The target is a STAS/SEC14 domain-containing protein from Bacillaceae.

Target sequence: MLTFIPSRDERTIAVEFSGAATREDAVRLEQYVRSTFGEEREFNIFARMHEVDGTTLMGLAYGMKFDAQRWSQFRKFAVVTDLKWLEAVTDLGKFLPGLEARHFSSEEEAAAWAWIKE

Starting minibinder: GKILTKKEALRLAIKVGYMIKNGEDVDDVVADEEPVTEEELKVFIKDFPLMHLKFKILRGLNN

The two are predicted to dock like this:
Amino acid sequence: MLTFIPSRDERTIAVEFSGAATREDAVRLEQYVRSTFGEEREFNIFARMHEVDGTTLMGLAYGMKFDAQRWSQFRKFAVVTDLKWLEAVTDLGKFLPGLEARHFSSEEEAAAWAWIKE
Amino acid sequence: GKILTKKEALRLAIKVGYMIKNGEDVDDVVADEEPVTEEELKVFIKDFPLMHLKFKILRGLNN
């Protein structure tokens, strides 16, 4: 489940995630982007990631829909986690065109915000 | 809803990817466990790189 947390940057959506991805997660994220950034303004995502249990069918489908519709607006993806496998997967994001993805430990949240604001 | 297995999630991501590209309503997707071919996987990685990254995240978490 994805929950919104206070953002430290006007161009950044700040979220906390644990458990499984659902349709409602994707719908809430889409509504936020639409109301705050419209169809043209770029945004970043700051994500505090806890345990990830997977996704429901509609969580997957709506998540992919969001990604496809908003890919051109997506700038930076900061992943704050202490999970080693999440760090490794986030590092693979370095090879995605048009996206900058970087991981930070739970003790490095200030650095994550500094990097996002660059 | 039911949390998908790793196998179900990958096959469904492929199906959903085609539906999005074709302008189809993703609400119509149904679950299955049909094996994913190497060619389907190559196209998926190319067309949906962020979702592919998210799949690597889910890799060790399914039943």

All structures and binding effects described here are computed predictions, and none was measured in an experiment.

Trial 1 makes the binder mutation Ile3Tyr, at a loop residue that rests against the target's Ala20 and Gly54. Predicted affinity falls. The tyrosine keeps Ala20 but trades Gly54 for Asp53 on the target, so a large ring may fit this spot less well than an aliphatic side chain.

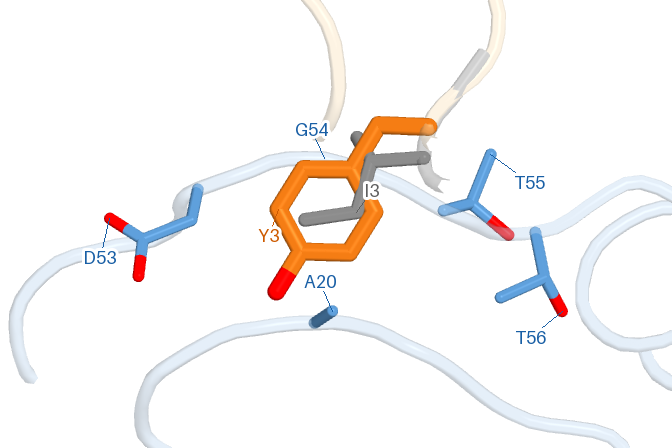
Ile3Tyr near Ala20, Asp53 and Gly54, with the old side chain gray, the new one orange and target residues blue. These views use one predicted model apiece and draw its polar contacts as dashes; the text follows the consensus of the predictions, so the two can differ.

Trial 2 tries Leu61Tyr, where the loop leucine touches the target's Val52 and Trp85. Predicted affinity is about the same. The tyrosine finds no stable partner, which suggests that the leucine's contacts contribute little.

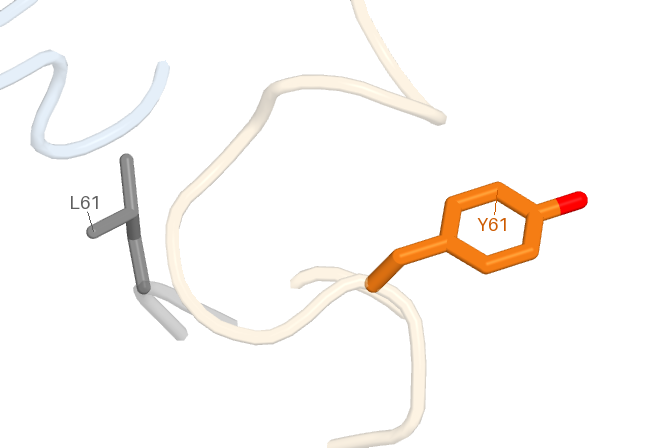
Leu61Tyr, with the old binder laid onto the new pose and no target residue close enough to draw.

Trial 3 combines Gly17Leu + Leu53Lys. The glycine, in helix 1, only grazes the target's Met64, while the leucine, in helix 3, lies against its Val89 and Leu92. Predicted affinity drops sharply, and the binder can no longer be placed reliably. Crowding at position 17 or a charge beside a nonpolar patch could be responsible, but the trial cannot separate them.

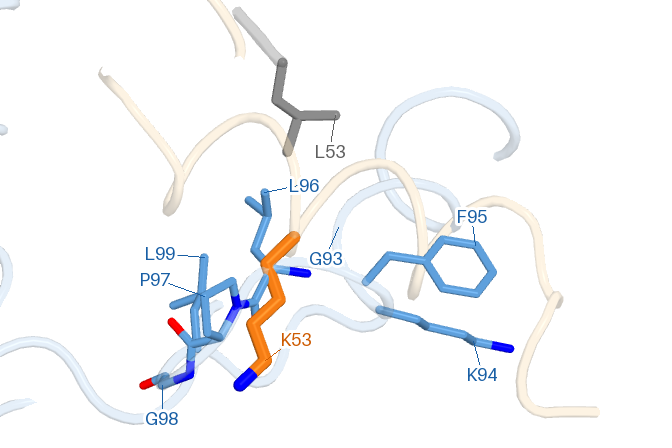
Leu53Lys laid onto the earlier design's pose, beside target residues Gly93 to Leu99.

Trial 4 pairs Ile3Leu + Leu61Tyr, changing the residues that meet the target at Ala20 and Gly54 and at Val52 and Trp85. Predicted affinity holds steady. Leu3 moves to the target's Asp53 and Thr55, and Tyr61 touches its Val52 and hydrogen-bonds to that residue's backbone. Contacts lost along the binder's helix 3 may offset these gains.

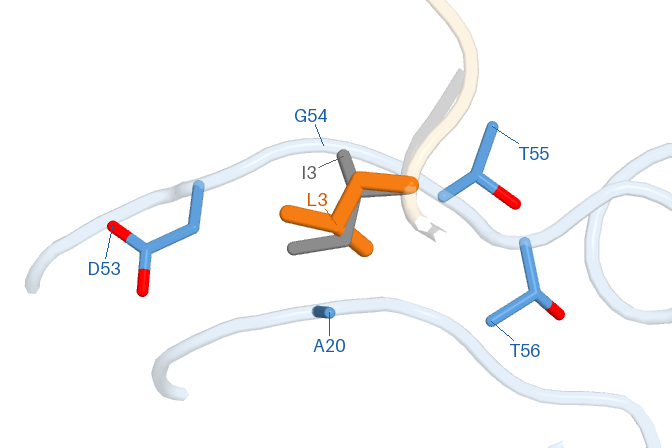
Ile3Leu with target residues Ala20 and Asp53 to Thr56.

In trial 5, Val16Tyr replaces a helix 1 valine that sits against the target's Ala61 and Met64. The mutation is predicted to destabilize the complex. The ring reaches the target's Leu57, Leu60 and Ala61, while binder residues Leu12 and Val29 lose hold of Leu57. It probably displaces neighbors that already fit.

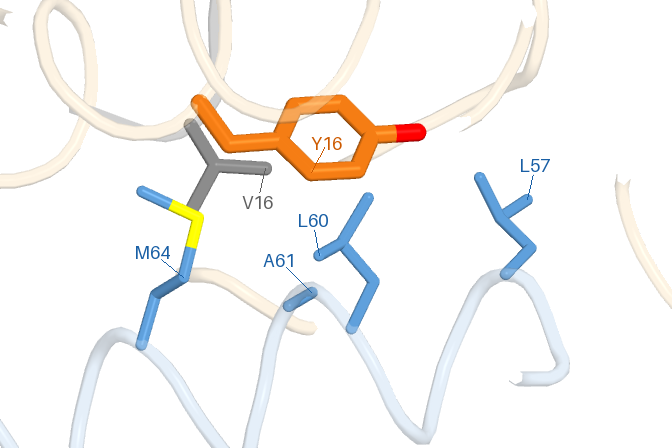
Val16Tyr among the target's Leu57, Leu60, Ala61 and Met64.

Trial 6 makes Ile57Leu in helix 3, where the isoleucine nestles among the target's Val52, Trp85, Leu86 and Val89. Predicted affinity hardly moves. The leucine contacts the target's Trp85 and Ala88, so this nonpolar patch seems to accept either shape.

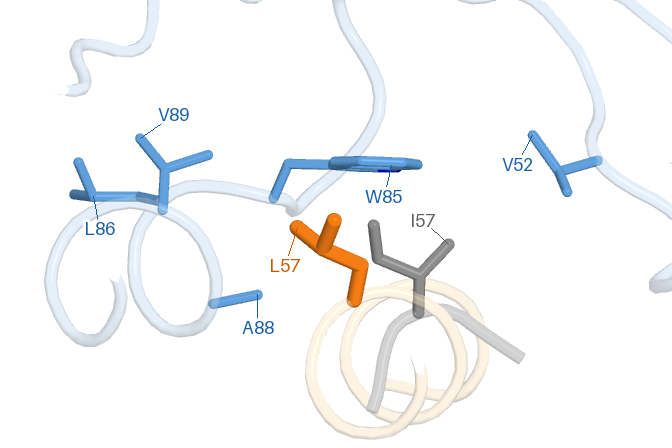
Ile57Leu with the target's Val52, Trp85, Leu86, Ala88 and Val89.

Trial 7, Ala31Ser, alters a loop residue that just brushes the target's Leu57. Predicted affinity is essentially unchanged. The serine is equally peripheral, which likely leaves its hydroxyl with little to do.

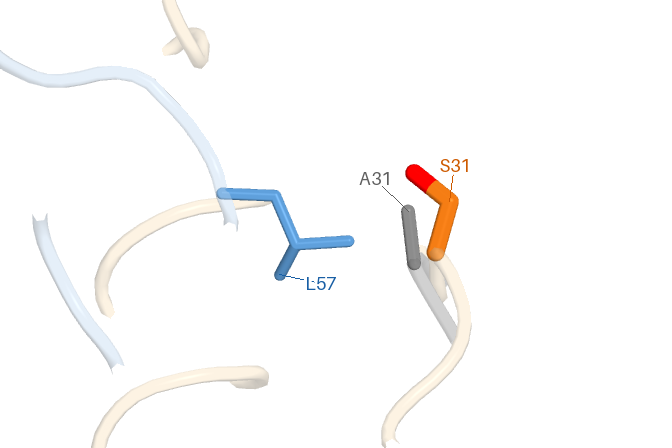
Ala31Ser beside the target's Leu57.

Trial 8 introduces Pro49Ser at a helix 3 proline that leans on the target's Leu96. Predicted affinity stays level. The binder shifts, leaving the serine skimming target residues Phe95 to Pro97, and its His52 takes over from its Leu50 against the target's Trp71. The two arrangements appear comparable.

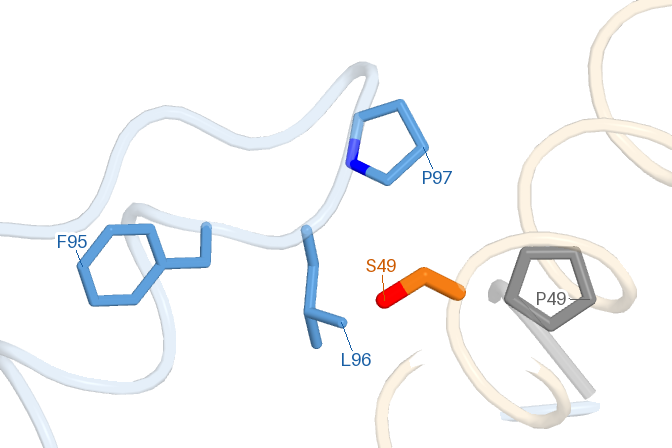
Pro49Ser near the target's Phe95, Leu96 and Pro97, with the old binder laid onto the new pose.

Trial 9 tests Val16Asn + Lys56His. The valine contacts the target's Ala61 and Met64, and the helix 3 lysine lies along its Val89 and Leu92. The pair is predicted to destabilize the complex severely, and no dependable binding arrangement emerges. A polar amide in a nonpolar contact is a plausible cause, though the histidine may also contribute.

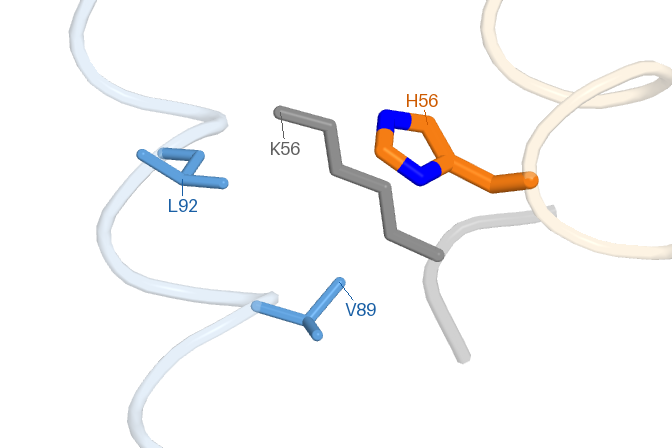
Lys56His laid onto the earlier design's pose, with the target's Val89 and Leu92.

Trial 10 is Ile20Leu + Leu53Lys. The helix 1 isoleucine touches the target's Met64, and the leucine its Val89 and Leu92. There is little change in predicted affinity. Leu20 keeps Met64 and adds the target's Lys65, while Lys53 makes no lasting contact. Since the lysine is tolerated here, Gly17Leu becomes the likelier culprit in trial 3.

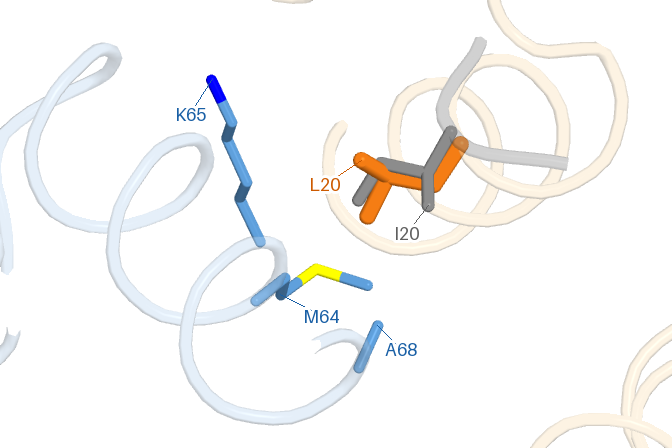
Ile20Leu with the target's Met64, Lys65 and Ala68.

Trial 11 makes Leu4Ser. This loop leucine forms a backbone-to-backbone hydrogen bond with the target's Thr55 and rests on its Thr56 and Leu57. Predicted affinity falls steeply, and the binder's placement becomes uncertain. Serine could make the same backbone bond, so the larger side chain is probably what holds the loop in position.

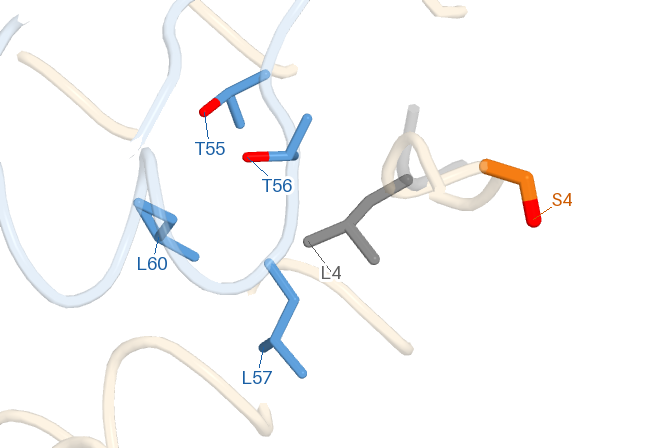
Leu4Ser with the target's Thr55, Thr56, Leu57 and Leu60.

Trial 12, still on the starting design, makes Leu53Tyr at the leucine facing the target's Val89 and Leu92. Predicted affinity rises sharply, and this becomes the best design so far. The tyrosine hydrogen-bonds to the target's Asp67, and the binder's Asn63 gains a hydrogen bond to the backbone of target Asp53. A ring tipped with a hydroxyl likely suits a site where nonpolar residues border an acidic one.

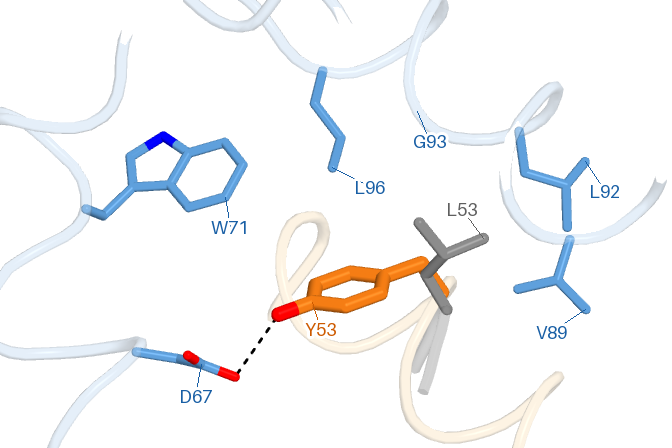
Leu53Tyr among the target's Asp67, Trp71, Val89 and Leu92.

Trial 13 adds Leu12Thr + Phe55Leu. The helix 1 leucine touches the target's Leu57, while the helix 3 phenylalanine has no consistent contact in this design. Predicted affinity increases, and both mutations are carried forward. Thr12 meets the target's Leu57 and Leu60, the binder's Ala31 settles onto Leu57, and Leu55 stays unengaged. Smaller side chains may allow a closer fit, but neither mutation can be credited alone.

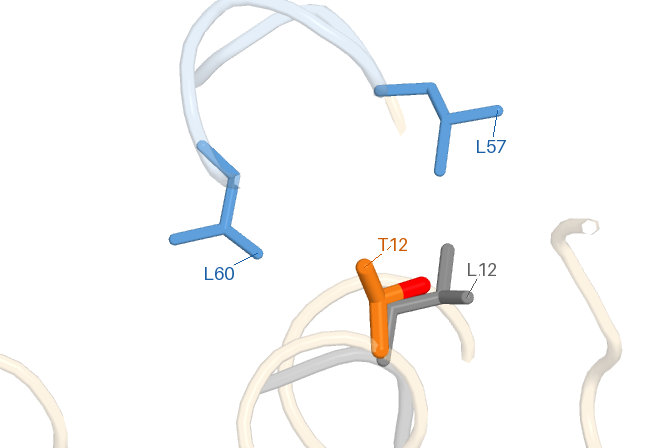
Leu12Thr with the target's Leu57 and Leu60.

Trial 14 tries Val26Phe, at a loop valine resting on the target's Ala61 and Tyr62. Predicted affinity decreases. The ring also reaches the target's Lys65, but the binder's Asp27 and Ala31 lose packing, and its Tyr53 loses the bond to target Asp67. The extra bulk seems to disturb the wider fit.

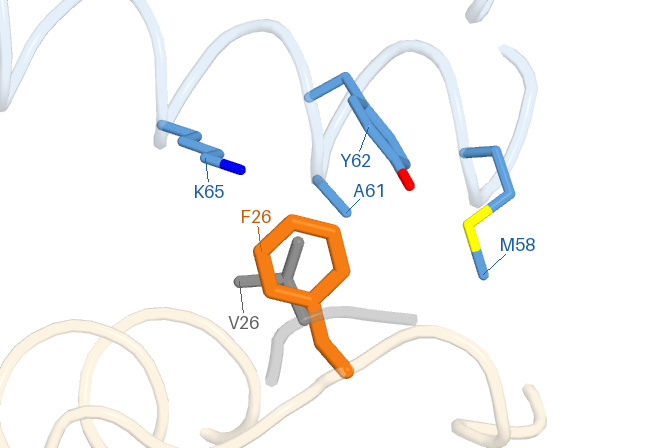
Val26Phe with the target's Met58, Ala61, Tyr62 and Lys65.

Trial 15 makes Val26Ile at the same valine beside the target's Ala61 and Tyr62. Predicted affinity is much the same, so valine stays. Isoleucine reaches the target's Lys65 without costing other contacts, which suggests that this extra touch is worth little.

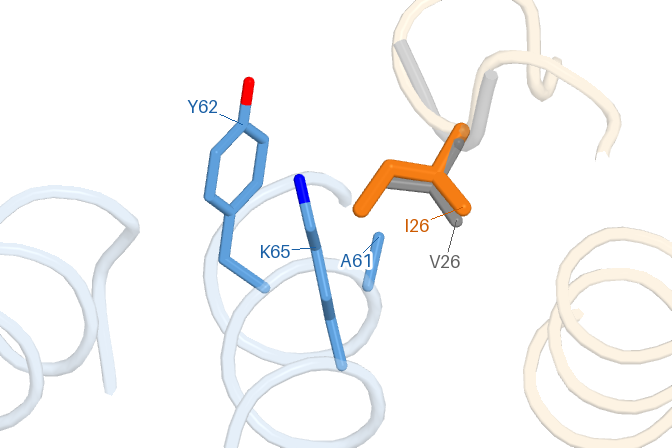
Val26Ile with the target's Ala61, Tyr62 and Lys65.

In trial 16, Val29Gln changes a loop valine that lies against the target's Leu57. A large decrease in predicted affinity follows. The glutamine has no regular partner, and the binder's Tyr53 moves from the target's Asp67 and Trp71 to its Thr90 and Leu92. A small hydrophobic contact here may help align the whole interface.

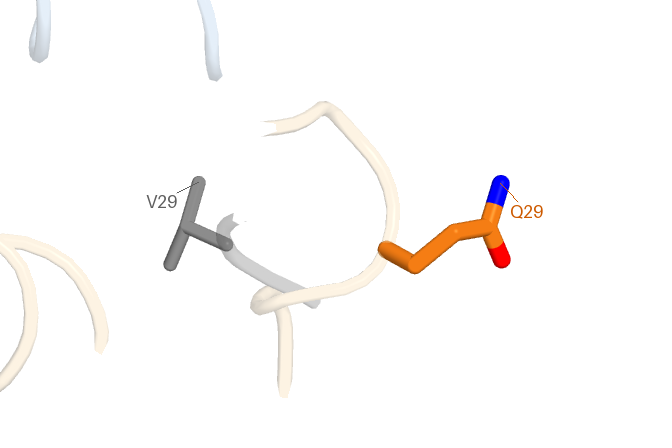
Val29Gln, with the old binder laid onto the new pose and no target residue near enough to show.

Trial 17 makes Met51Phe, where the helix 3 methionine meets the target's Met64. The mutation is predicted to stabilize the complex and joins the best design so far. Phenylalanine keeps the same partner, and the binder's Leu50 gains the target's Ala68. A rigid ring may offer a firmer surface than a flexible methionine does.

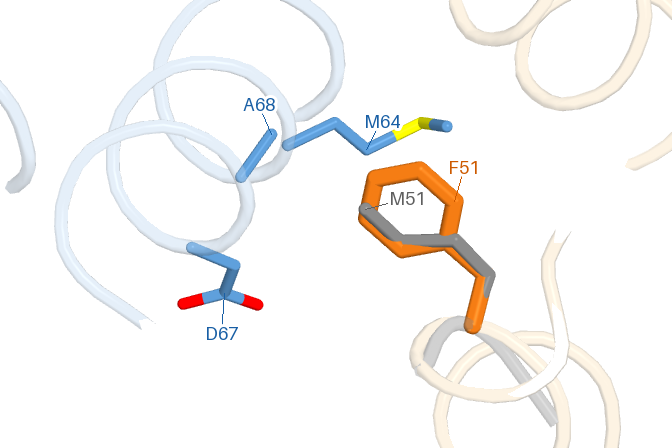
Met51Phe with the target's Met64, Asp67 and Ala68.

Trial 18 combines Leu4Tyr + Tyr53Ile. The leucine holds target residues Thr55 to Leu57, and the tyrosine now sits against the target's Trp71 and Val89. Predicted affinity falls. Tyr4 preserves the leucine's contacts, while Ile53 keeps Val89 but leaves Trp71 for the target's Gly93 and Leu96. Losing the ring at position 53 is a reasonable explanation, although contacts near Tyr4 also rearrange.

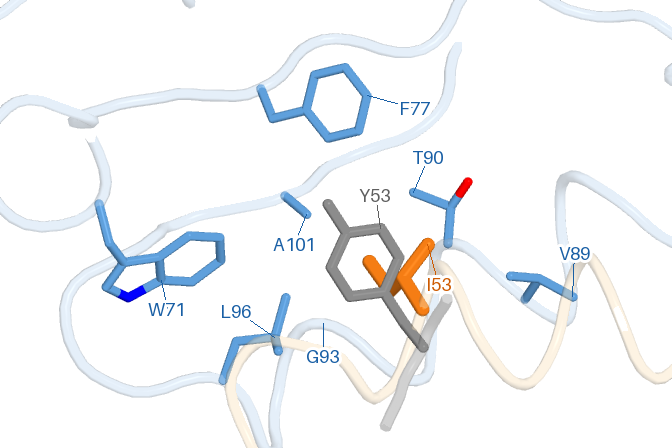
Tyr53Ile among the target's Trp71, Val89, Gly93 and Leu96.

Trial 19 applies Val26Ile to the design carrying Phe51, whose valine still touches the target's Ala61 and Tyr62. Predicted affinity shows no clear change, and the mutation is not kept. Isoleucine again adds the target's Lys65, apparently to little effect, while the binder's Leu50 slips off target Ala68.

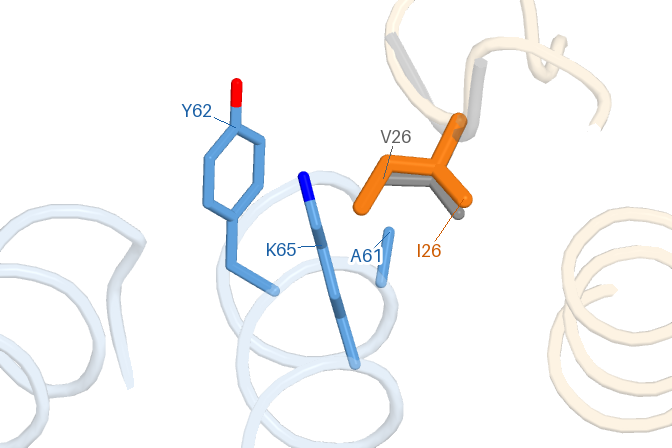
Val26Ile beside target residues Ala61, Tyr62 and Lys65.

The best design overall is the one from trial 17, carrying Leu12Thr + Met51Phe + Leu53Tyr + Phe55Leu. Its predicted affinity is far higher than that of the starting design, and its interface is modelled with confidence.

Final sequence: GKILTKKEALRTAIKVGYMIKNGEDVDDVVADEEPVTEEELKVFIKDFPLFHYKLKILRGLNN

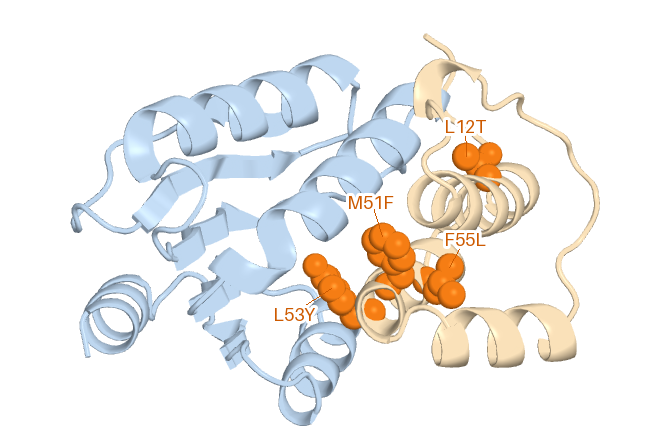
The final complex, with the target pale blue, the binder pale orange and side chains that differ from the start as orange spheres.

The predictions favor a binder that covers the target's helical Leu57, Leu60, Ala61 and Met64 with closely fitting, mostly nonpolar side chains. Leu4 and Val29 of the binder appear especially important, with Leu4 also pairing its backbone with target Thr55. Compact residues suit this face: valine at binder position 16, and valine or isoleucine at 26. Thr12 and Leu55 are supported only as a pair.

On the binder's helix 3, the predictions favor phenylalanine at 51 against target Met64 and tyrosine at 53 against target Trp71 and Val89. The tyrosine's hydrogen bond to target Asp67 is absent from the final model, where the binder's Lys54 forms a salt bridge to that residue, so the ring's packing may matter as much as its hydroxyl. Binder positions 31, 49, 57 and 61 tolerate the substitutions tried.

The changes to avoid, by these predictions, are polar replacements such as serine at 4 or glutamine at 29, and large rings at 3, 16 or 26. Asparagine at 16 and leucine at 17 are also suspect, though each was tested only alongside another mutation.